# Mutating an antibody Fv against acyl carrier protein

The target was a bacterial acyl carrier protein.

Target sequence: MKETKQLLKDLKNLISKETGVSREEIALNSHFEEDLNIDTFEFANLMISVEEVFNVEINPEDIEKIKTVQNLLHFLEDNL

Starting Fv, numbered sequentially along each chain: VH: EVKLQESGPSLVKPSQTLSLTCSVTGDPRGLHAWSWIRQFPGNRLEYMGFVLDEEKKYYNPSLKSRISITRDTSKNQYYLDLNSVTTEDTAVYYCANFRLDYWGQGTTVTVSS VL: DIELTQSPATLSVTPGNSVSISCRASQSLLHNSGQDRLFWYQQKSHESPRLLIKYASELVSGIPSRFSGSGSGTDFTLSINSVETEDLAVYFCQQSLDSNFTFGGGTKLEIK

Modelled complex:
Amino acid sequence: MKETKQLLKDLKNLISKETGVSREEIALNSHFEEDLNIDTFEFANLMISVEEVFNVEINPEDIEKIKTVQNLLHFLEDNL
Amino acid sequence: EVKLQESGPSLVKPSQTLSLTCSVTGDPRGLHAWSWIRQFPGNRLEYMGFVLDEEKKYYNPSLKSRISITRDTSKNQYYLDLNSVTTEDTAVYYCANFRLDYWGQGTTVTVSS
Amino acid sequence: DIELTQSPATLSVTPGNSVSISCRASQSLLHNSGQDRLFWYQQKSHESPRLLIKYASELVSGIPSRFSGSGSGTDFTLSINSVETEDLAVYFCQQSLDSNFTFGGGTKLEIK
């Protein structure tokens, strides 16, 4: 899937839509909590939306590894 | 189809710890963040909290430090511990998913001498 | 805490007639995402709550179309058009604007 650029675009759109964070603030190295101020409640809600939109399953073990936008992008690349 | 089942004692004495288990079966698509809710006599519902992972949890401040919600991923089970119970903790206890669209059938817990 | 005040506490209705249940929040439930984080539940006797309406107005799949939700900000309404006898239940609103989810006190719908 050469669609890493498209996947990142779709991911930024979803993050922005679900949390209200502007797309301009979202970068690959953005930390969900520290940089985007997405707390535990918002993070859990976002992860559920990612599962629904991208039709993937995110297990507890995966959650522990997902700290940044890039971590989430890599998870999607590996599970799509 | 996801199914949730609460289990534990139906009678607990004051000052003891109430311990309940939520067993999840079926193939839940996605995130396994589970909540506990209780319903008092008279129908009032109270959200107790959720667990996402070992570091990401939320507990209702009204329960202060009496509450603990934990999980065992190898058993697909989630646990509620409520310390130092009083008769005011008498309720039906439900487990549910994070968005509260899948609920267990509930388990009645009576706190009495 | 965000308080949710439901009115009336009890409704009695003849089958075929329509009813409305009000939920008023102590602060706006409009999330930064543009959605109102207000939900409606039905609880029949000896059952767990069942989700009817999400995000104030989105009907859950499998719920009869006689149920609808409306409102925004602080004032929300659940409507049941042409009430049926199986609609006998207690109805709750619930908010998830923040992690401290709260519920309304409930409205008991009686069928007469």
């Amino acid at each position: 899937m050469k669609e890493t650029k498209q996947l990142l675009k779709d991911l930024k759109n979803l993050i922005s839509k679900e949390t209200g964070v502007s797309r301009e603030e979202i970068a690959l190295n953005s930390h969900f909590e520290e940089d985007l101020n997405i707390d535990t409640f918002e993070f859990a809600n976002l992860m559920i939306s990612v599962e629904e939109v991208f039709n993937v399953e995110i297990n507890p073990e995966d959650i522990e590894k997902i700290k940044t936008v890039q971590n989430l992008l890599h998870f999607l690349e590996d599970n799509l | 189809e996801v199914k949730l089942q609460e289990s534990g004692p139906s009678l607990v004495k004051p000052s003891q710890t109430l311990s309940l288990t939520c067993s999840v079966t079926g193939d839940p698509r996605g995130l396994h963040a589970w909540s506990w809710i209780r319903q008092f006599p008279g129908n009032r519902l109270e959200y107790m909290g959720f667990v996402l992972d070992e570091e990401k949890k939320y507990y209702n401040p009204s329960l202060k430090s009496r509450i603990s919600i934990t999980r065992d991923t190898s058993k697909n089970q989630y646990y509620l511990d409520l310390n130092s119970v009083t008769t005011e903790d008498t309720a039906v206890y439900y487990c549910a998913n994070f968005r509260l669209d899948y609920w267990g059938q509930g388990t009645t817990v009576t706190v009495s001498s | 805490d965000i308080e949710l005040t439901q009115s009336p506490a009890t409704l009695s209705v003849t089958p075929g007639n329509s009813v409305s249940i009000s939920c008023r929040a102590s602060q706006s439930l409009l999330h930064n995402s543009g959605q109102d984080r207000l939900f409606w539940y039905q609880q029949k006797s000896h059952e767990s709550p069942r989700l009817l309406i999400k995000y104030a107005s989105e009907l859950v799949s499998g719920i009869p179309s006689r149920f609808s939700g409306s409102g925004s900000g602080t004032d929300f309404t659940l409507s049941i058009n042409s009430v049926e006898t199986e609609d006998l239940a207690v109805y709750f609103c619930q908010q998830s604007l923040d992690s401290n989810f709260t519920f309304g006190g409930g409205t008991k719908l009686e069928i007469k």

All structures and effects on binding described here were computed, and none was measured.

1. The first design was heavy Phe50Leu/light Ser99Thr. Phe50, in CDR-H2, had rested against target Thr40, and Ser99, in CDR-L3, against target Phe41. Predicted affinity fell steeply from that of the starting Fv, which remained the running best. Both new residues met Phe41, but the pose shifted and heavy Leu31 lost target Met47, Glu51 and Ile63. Either mutation could have unseated the Fv.

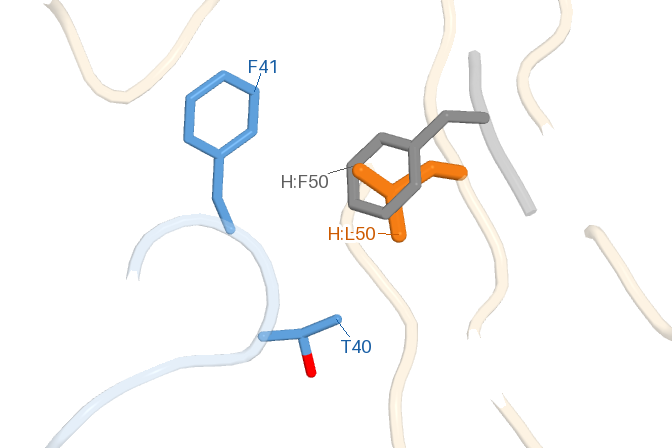
Heavy Phe50Leu beside target Thr40 and Phe41, with the old side chain gray, the new one orange and target residues blue. Throughout, dashed lines are the polar contacts of just the one model drawn; the discussion ignores those that don't recur across predictions.

2. Heavy Leu52Thr replaced a CDR-H2 leucine that lay against target Ala44 and Ile63. Under this mutation, modelled affinity moved downward. Threonine only grazed Ala44, and heavy Lys56 lost target Phe43. A shorter, polar side chain probably suited this hydrophobic patch poorly.

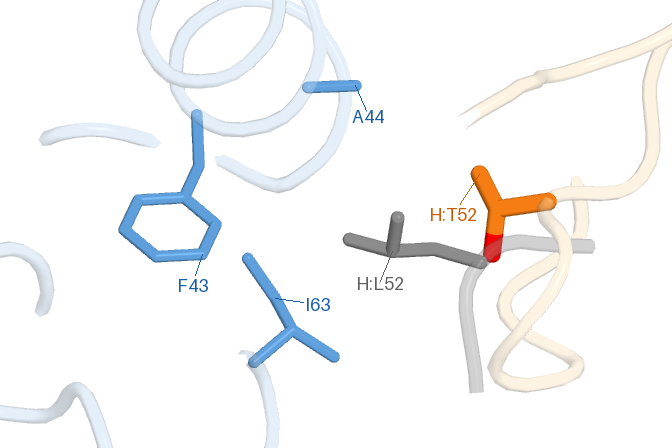
Heavy Leu52Thr with target Phe43, Ala44 and Ile63.

3. Heavy Leu52Lys/light Ser33Thr changed the same leucine and a CDR-L1 serine that skimmed target Lys17, Glu18 and Gly20. Against the running best, the variant ranked far lower for predicted binding. It could not be placed reliably on the target. Burying a charge beside Ala44 and Ile63 seemed the likelier cause, although the mutations were not separated.

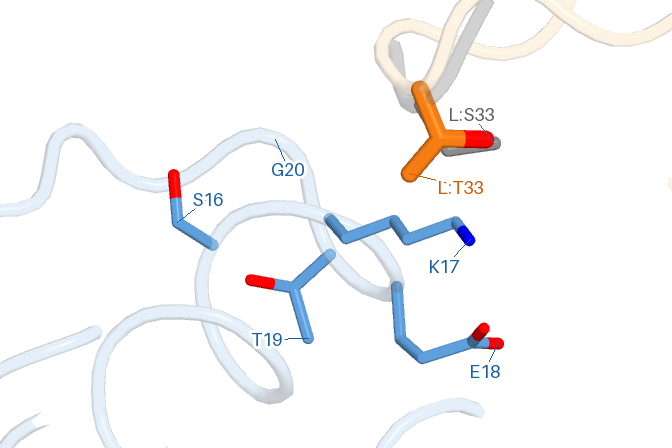
Light Ser33Thr, laid onto the earlier pose, near target Lys17, Glu18 and Gly20.

4. Light His31Thr/Ser33Ala altered that serine and a CDR-L1 histidine that touched target Thr19 and hydrogen-bonded to target Glu42. The prediction was a decline from the running best. Ala33 settled against target Lys17, but Thr31 held no consistent contact, so losing the histidine's reach and hydrogen bond may have outweighed the gain.

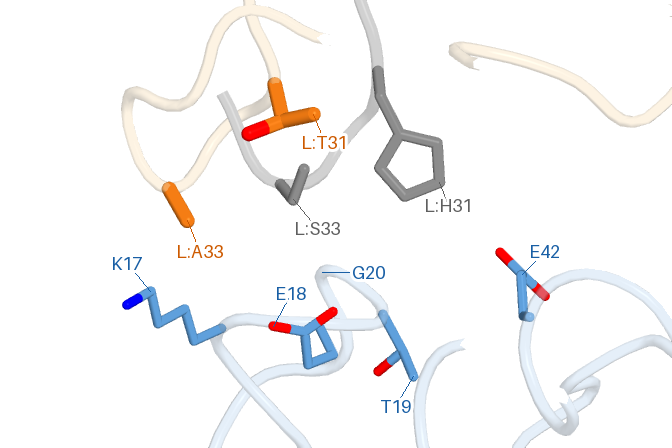
Light His31Thr/Ser33Ala with target Lys17, Thr19 and Glu42.

5. Heavy His32Phe changed a CDR-H1 residue that had no persistent contact with the target. Computed affinity rose, and this design became the running best. The phenyl ring nestled among target Met47, Ile48, Glu51, Ile58 and Ile63, displacing heavy Leu31 from much of that surface, while heavy Arg71 gained a salt bridge to target Glu64. A large nonpolar ring apparently filled this mostly hydrophobic site better than the neighbouring leucine had.

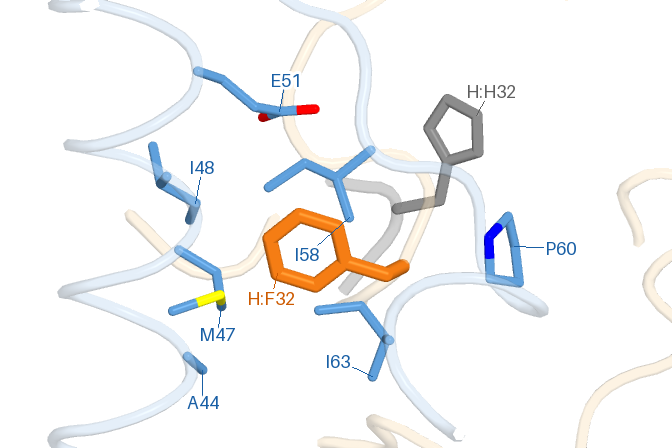
Heavy His32Phe among target Met47, Ile48, Glu51, Ile58 and Ile63.

6. Light His31Pro/Asp98Tyr replaced the histidine, by now just brushing target Glu18, and a CDR-L3 aspartate at the edge of target Phe41. The variant ranked below the running best for predicted binding. Pro31 made no lasting contact, and Tyr98 only skimmed target Glu18, Phe41 and Asn45. Proline may have distorted CDR-L1, but such faint contacts did not settle the cause.

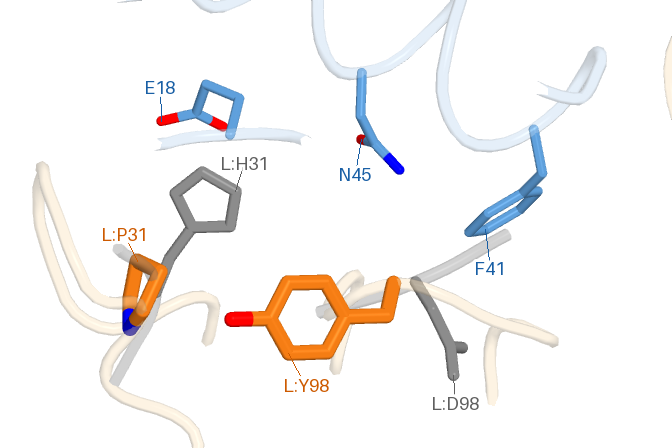
Light His31Pro/Asp98Tyr near target Glu18, Phe41 and Asn45, with the old binder laid onto the new pose.

7. Heavy Arg29Tyr/light Ser96Asn came next. Arg29, in CDR-H1, had leaned on target Glu51 and hydrogen-bonded to target Asn55, while Ser96, in CDR-L3, grazed target Phe41. Expected affinity declined from the running best. Tyr29 lay against target Glu57 instead, and Asn96 stayed peripheral. Losing a positive charge and a hydrogen bond along this acidic edge was a plausible cause.

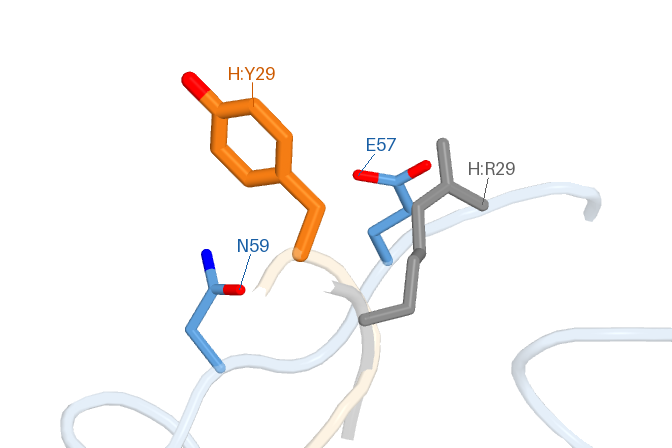
Heavy Arg29Tyr near target Glu57 and Asn59, with the old binder laid onto the new pose.

8. Heavy Phe50Lys replaced a ring that now covered both target Thr40 and Phe41. Modelled affinity dropped sharply, and no dependable pose emerged. Together with the leucine in design 1, this suggested that the site needed a broad aromatic surface, which a flexible, charged side chain could not supply.

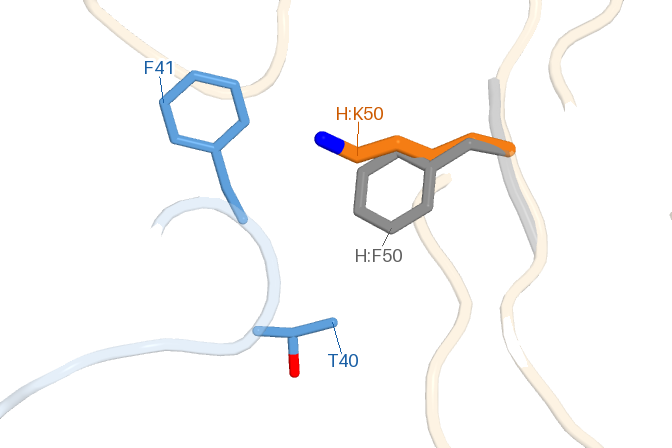
Heavy Phe50Lys, laid onto the earlier pose, beside target Thr40 and Phe41.

9. Light Ser96Met returned to the serine on the fringe of target Phe41. The variant ranked about level with the running best for predicted binding and was not kept. Methionine came no closer to engaging Phe41, so its extra hydrophobic length presumably went unused.

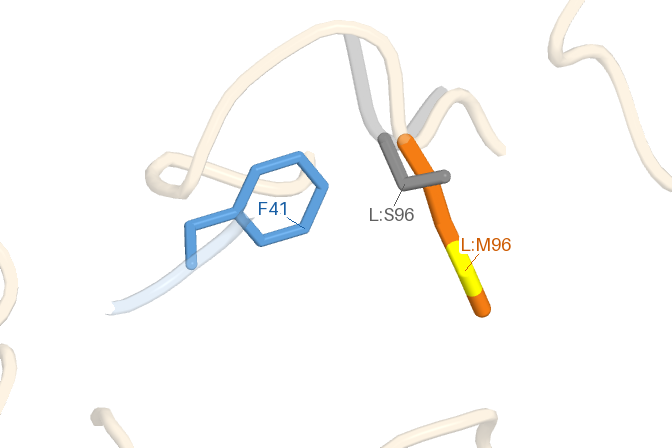
Light Ser96Met near target Phe41.

10. Heavy Leu52Val/light Phe101Met changed the leucine, then touching target Phe43, Ala44 and Ile63, and a CDR-L3 ring that sat against target Phe41. The prediction was an improvement, making this the running best. Val52 retained only Ile63, and Met101 kept Phe41. Unlike threonine or lysine, valine left heavy position 52 nonpolar, and flexible methionine may have fitted Phe41 more easily. The contacts did not explain the gain, and neither mutation could be credited alone.

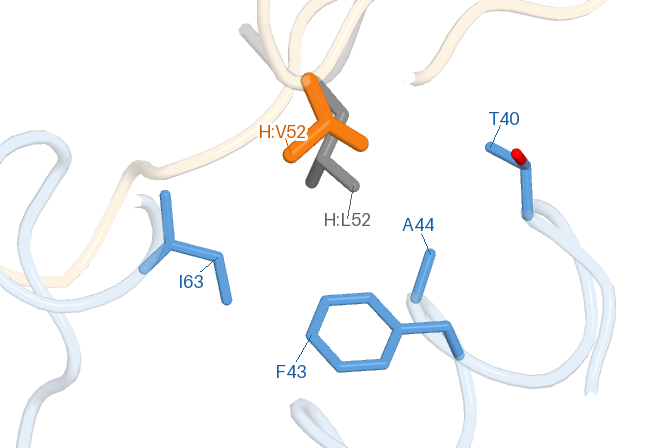
Heavy Leu52Val with target Phe43, Ala44 and Ile63.

11. Heavy Phe32Thr/light Leu97Gly replaced the ring lodged among target Ala44, Met47, Ile48, Glu51, Ile58 and Ile63, along with a CDR-L3 leucine that brushed target Phe41. Computed affinity moved downward. Thr32 hydrogen-bonded to Glu51 and touched Ile63, Gly97 made no regular contact, and the pose shifted, breaking the salt bridge from heavy Arg71 to target Glu64. The hydrogen bond probably could not repay the emptied hydrophobic site, though glycine may also have loosened CDR-L3.

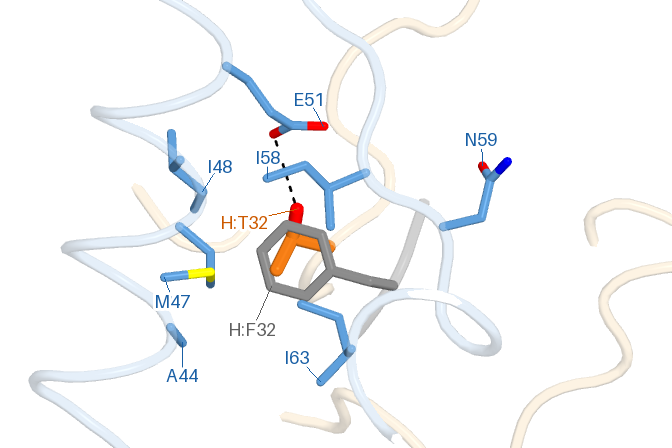
Heavy Phe32Thr among target Met47, Ile48, Glu51 and Ile63.

12. Heavy Arg99Ser/light Ser99Ala altered a CDR-H3 arginine that lay along target Ile48 and formed salt bridges to target Glu51 and Glu52, plus the serine against target Phe41. The variant ranked higher for predicted binding and became the running best. Heavy Ser99 scarcely reached Ile48, while light Ala99 stayed on Phe41. The salt bridges were evidently dispensable, perhaps because they were exposed to solvent, and alanine may have suited the ring better than a hydroxyl did. Their separate contributions remained unknown.

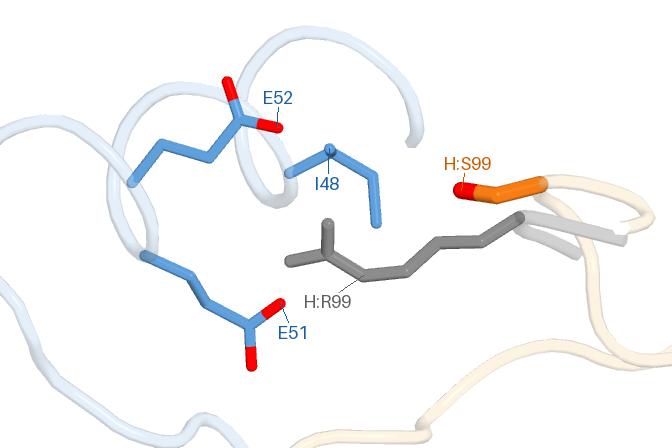
Heavy Arg99Ser with target Ile48, Glu51 and Glu52.

13. Light Asn32Leu changed a CDR-L1 residue in glancing contact with target Lys17, Thr19 and Gly20. Predicted affinity showed no real departure from the running best, which stood. Leucine sat more firmly against target Glu18, Thr19 and Gly20, but this polar stretch probably offered little hydrophobic surface to bury.

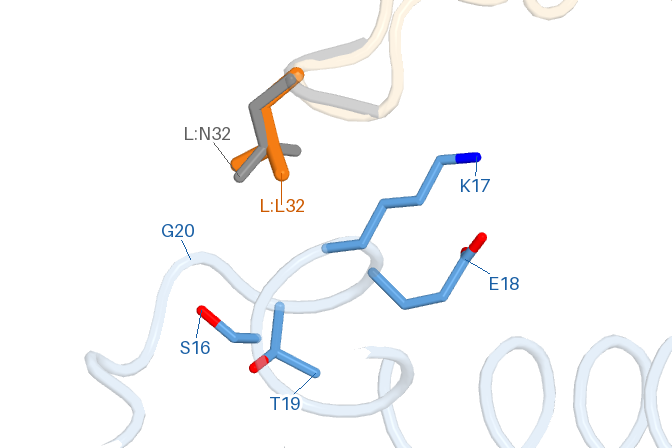
Light Asn32Leu beside target Glu18, Thr19 and Gly20.

14. Heavy Asp53Ala/Lys57Thr removed two CDR-H2 charges that had only light contact with target Glu64 and Thr40, respectively. Under these mutations, modelled affinity fell. Ala53 met target Pro60 and Ile63, and Thr57 still skimmed Thr40, but heavy Glu55 lost its salt bridge to target Lys67. The original residues may have helped hold the loop in shape.

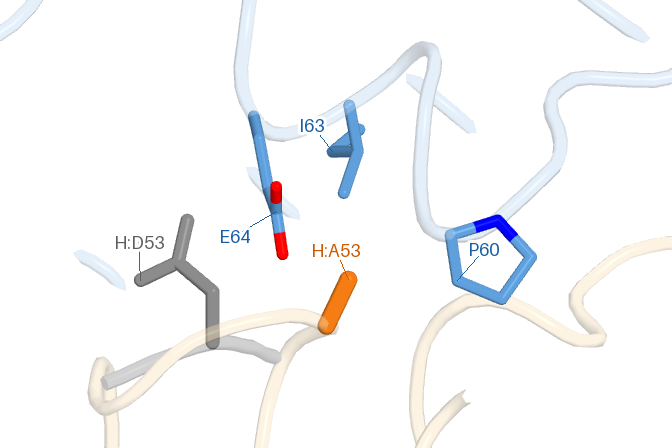
Heavy Asp53Ala with target Pro60, Ile63 and Glu64.

15. Heavy Glu54Asn/light Asn32Leu paired the mutation from design 13 with replacement of a glutamate that sat close to the like charge of target Glu64. The variant ranked about equal to the running best for predicted binding and was set aside. Leu32 behaved as before. Asn54 reached target Ile63 and heavy Lys56 gained a salt bridge to target Glu33, but heavy Val52 lost Ile63 and heavy Glu55 lost target Lys67. The gains and losses may simply have cancelled.

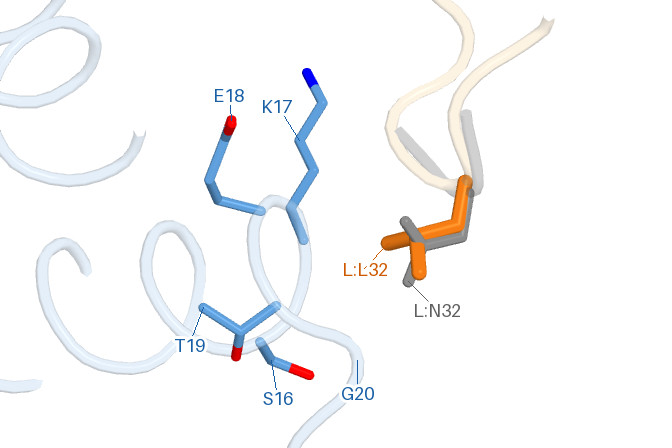
Light Asn32Leu near target Glu18, Thr19 and Gly20.

16. Light Asp98Gln neutralised the aspartate at the margin of target Phe41. Expected affinity was essentially unchanged, so the running best stood. Glutamine touched Phe41 just as faintly, suggesting that charge mattered little there.

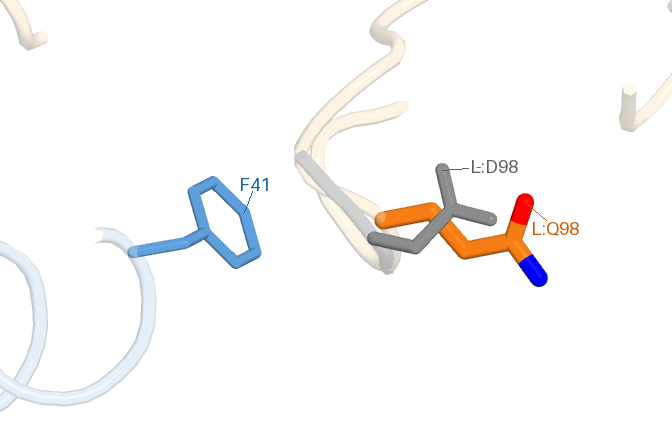
Light Asp98Gln near target Phe41.

The best design overall was design 12, which carried heavy His32Phe/Leu52Val/Arg99Ser and light Ser99Ala/Phe101Met. Its predicted binding was far better than that of the starting Fv, and its interface was modelled with confidence.

Final sequence: VH: EVKLQESGPSLVKPSQTLSLTCSVTGDPRGLFAWSWIRQFPGNRLEYMGFVVDEEKKYYNPSLKSRISITRDTSKNQYYLDLNSVTTEDTAVYYCANFSLDYWGQGTTVTVSS VL: DIELTQSPATLSVTPGNSVSISCRASQSLLHNSGQDRLFWYQQKSHESPRLLIKYASELVSGIPSRFSGSGSGTDFTLSINSVETEDLAVYFCQQSLDANMTFGGGTKLEIK

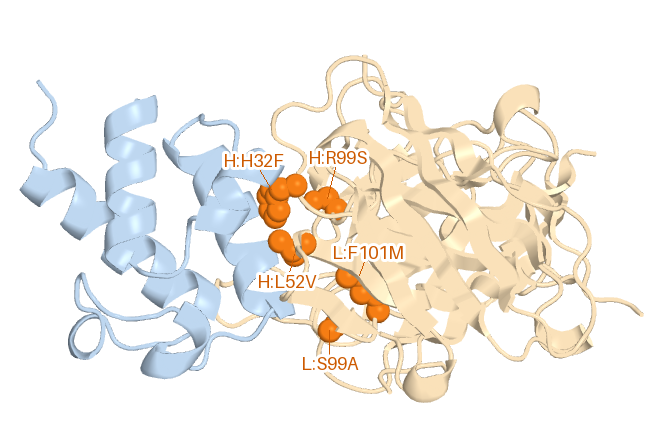
The final complex, with the target pale blue, the binder pale orange and side chains that differ from the start as orange spheres.

The predictions favored nonpolar coverage of the target's helical surface. Heavy position 32 did best with phenylalanine among target Met47, Ile48, Ile58 and Ile63, the only gain traced to a single mutation. Heavy position 50 called for its aromatic ring over target Thr40 and Phe41, and heavy position 52 for an aliphatic side chain beside target Ile63. Heavy Phe98, never varied, spanned target Phe41, Ala44, Asn45 and Ile48, while a small alanine at light 99 and a methionine at light 101 completed the cover of Phe41.

Around this core, the preferred model kept salt bridges from heavy Arg29, Glu55 and Arg71 to target Glu57, Lys67 and Glu64, respectively, and a hydrogen bond from light His31 to the backbone of target Glu18, but did not need arginine at heavy 99. The predictions argued against lysine at heavy 50 and polar or charged residues at heavy 52 and, less firmly, against shrinking heavy Phe32 or replacing heavy Arg29, light His31 or the heavy Asp53 and Lys57 pair. Extra hydrophobic bulk at light 32 or 96 brought no predicted benefit.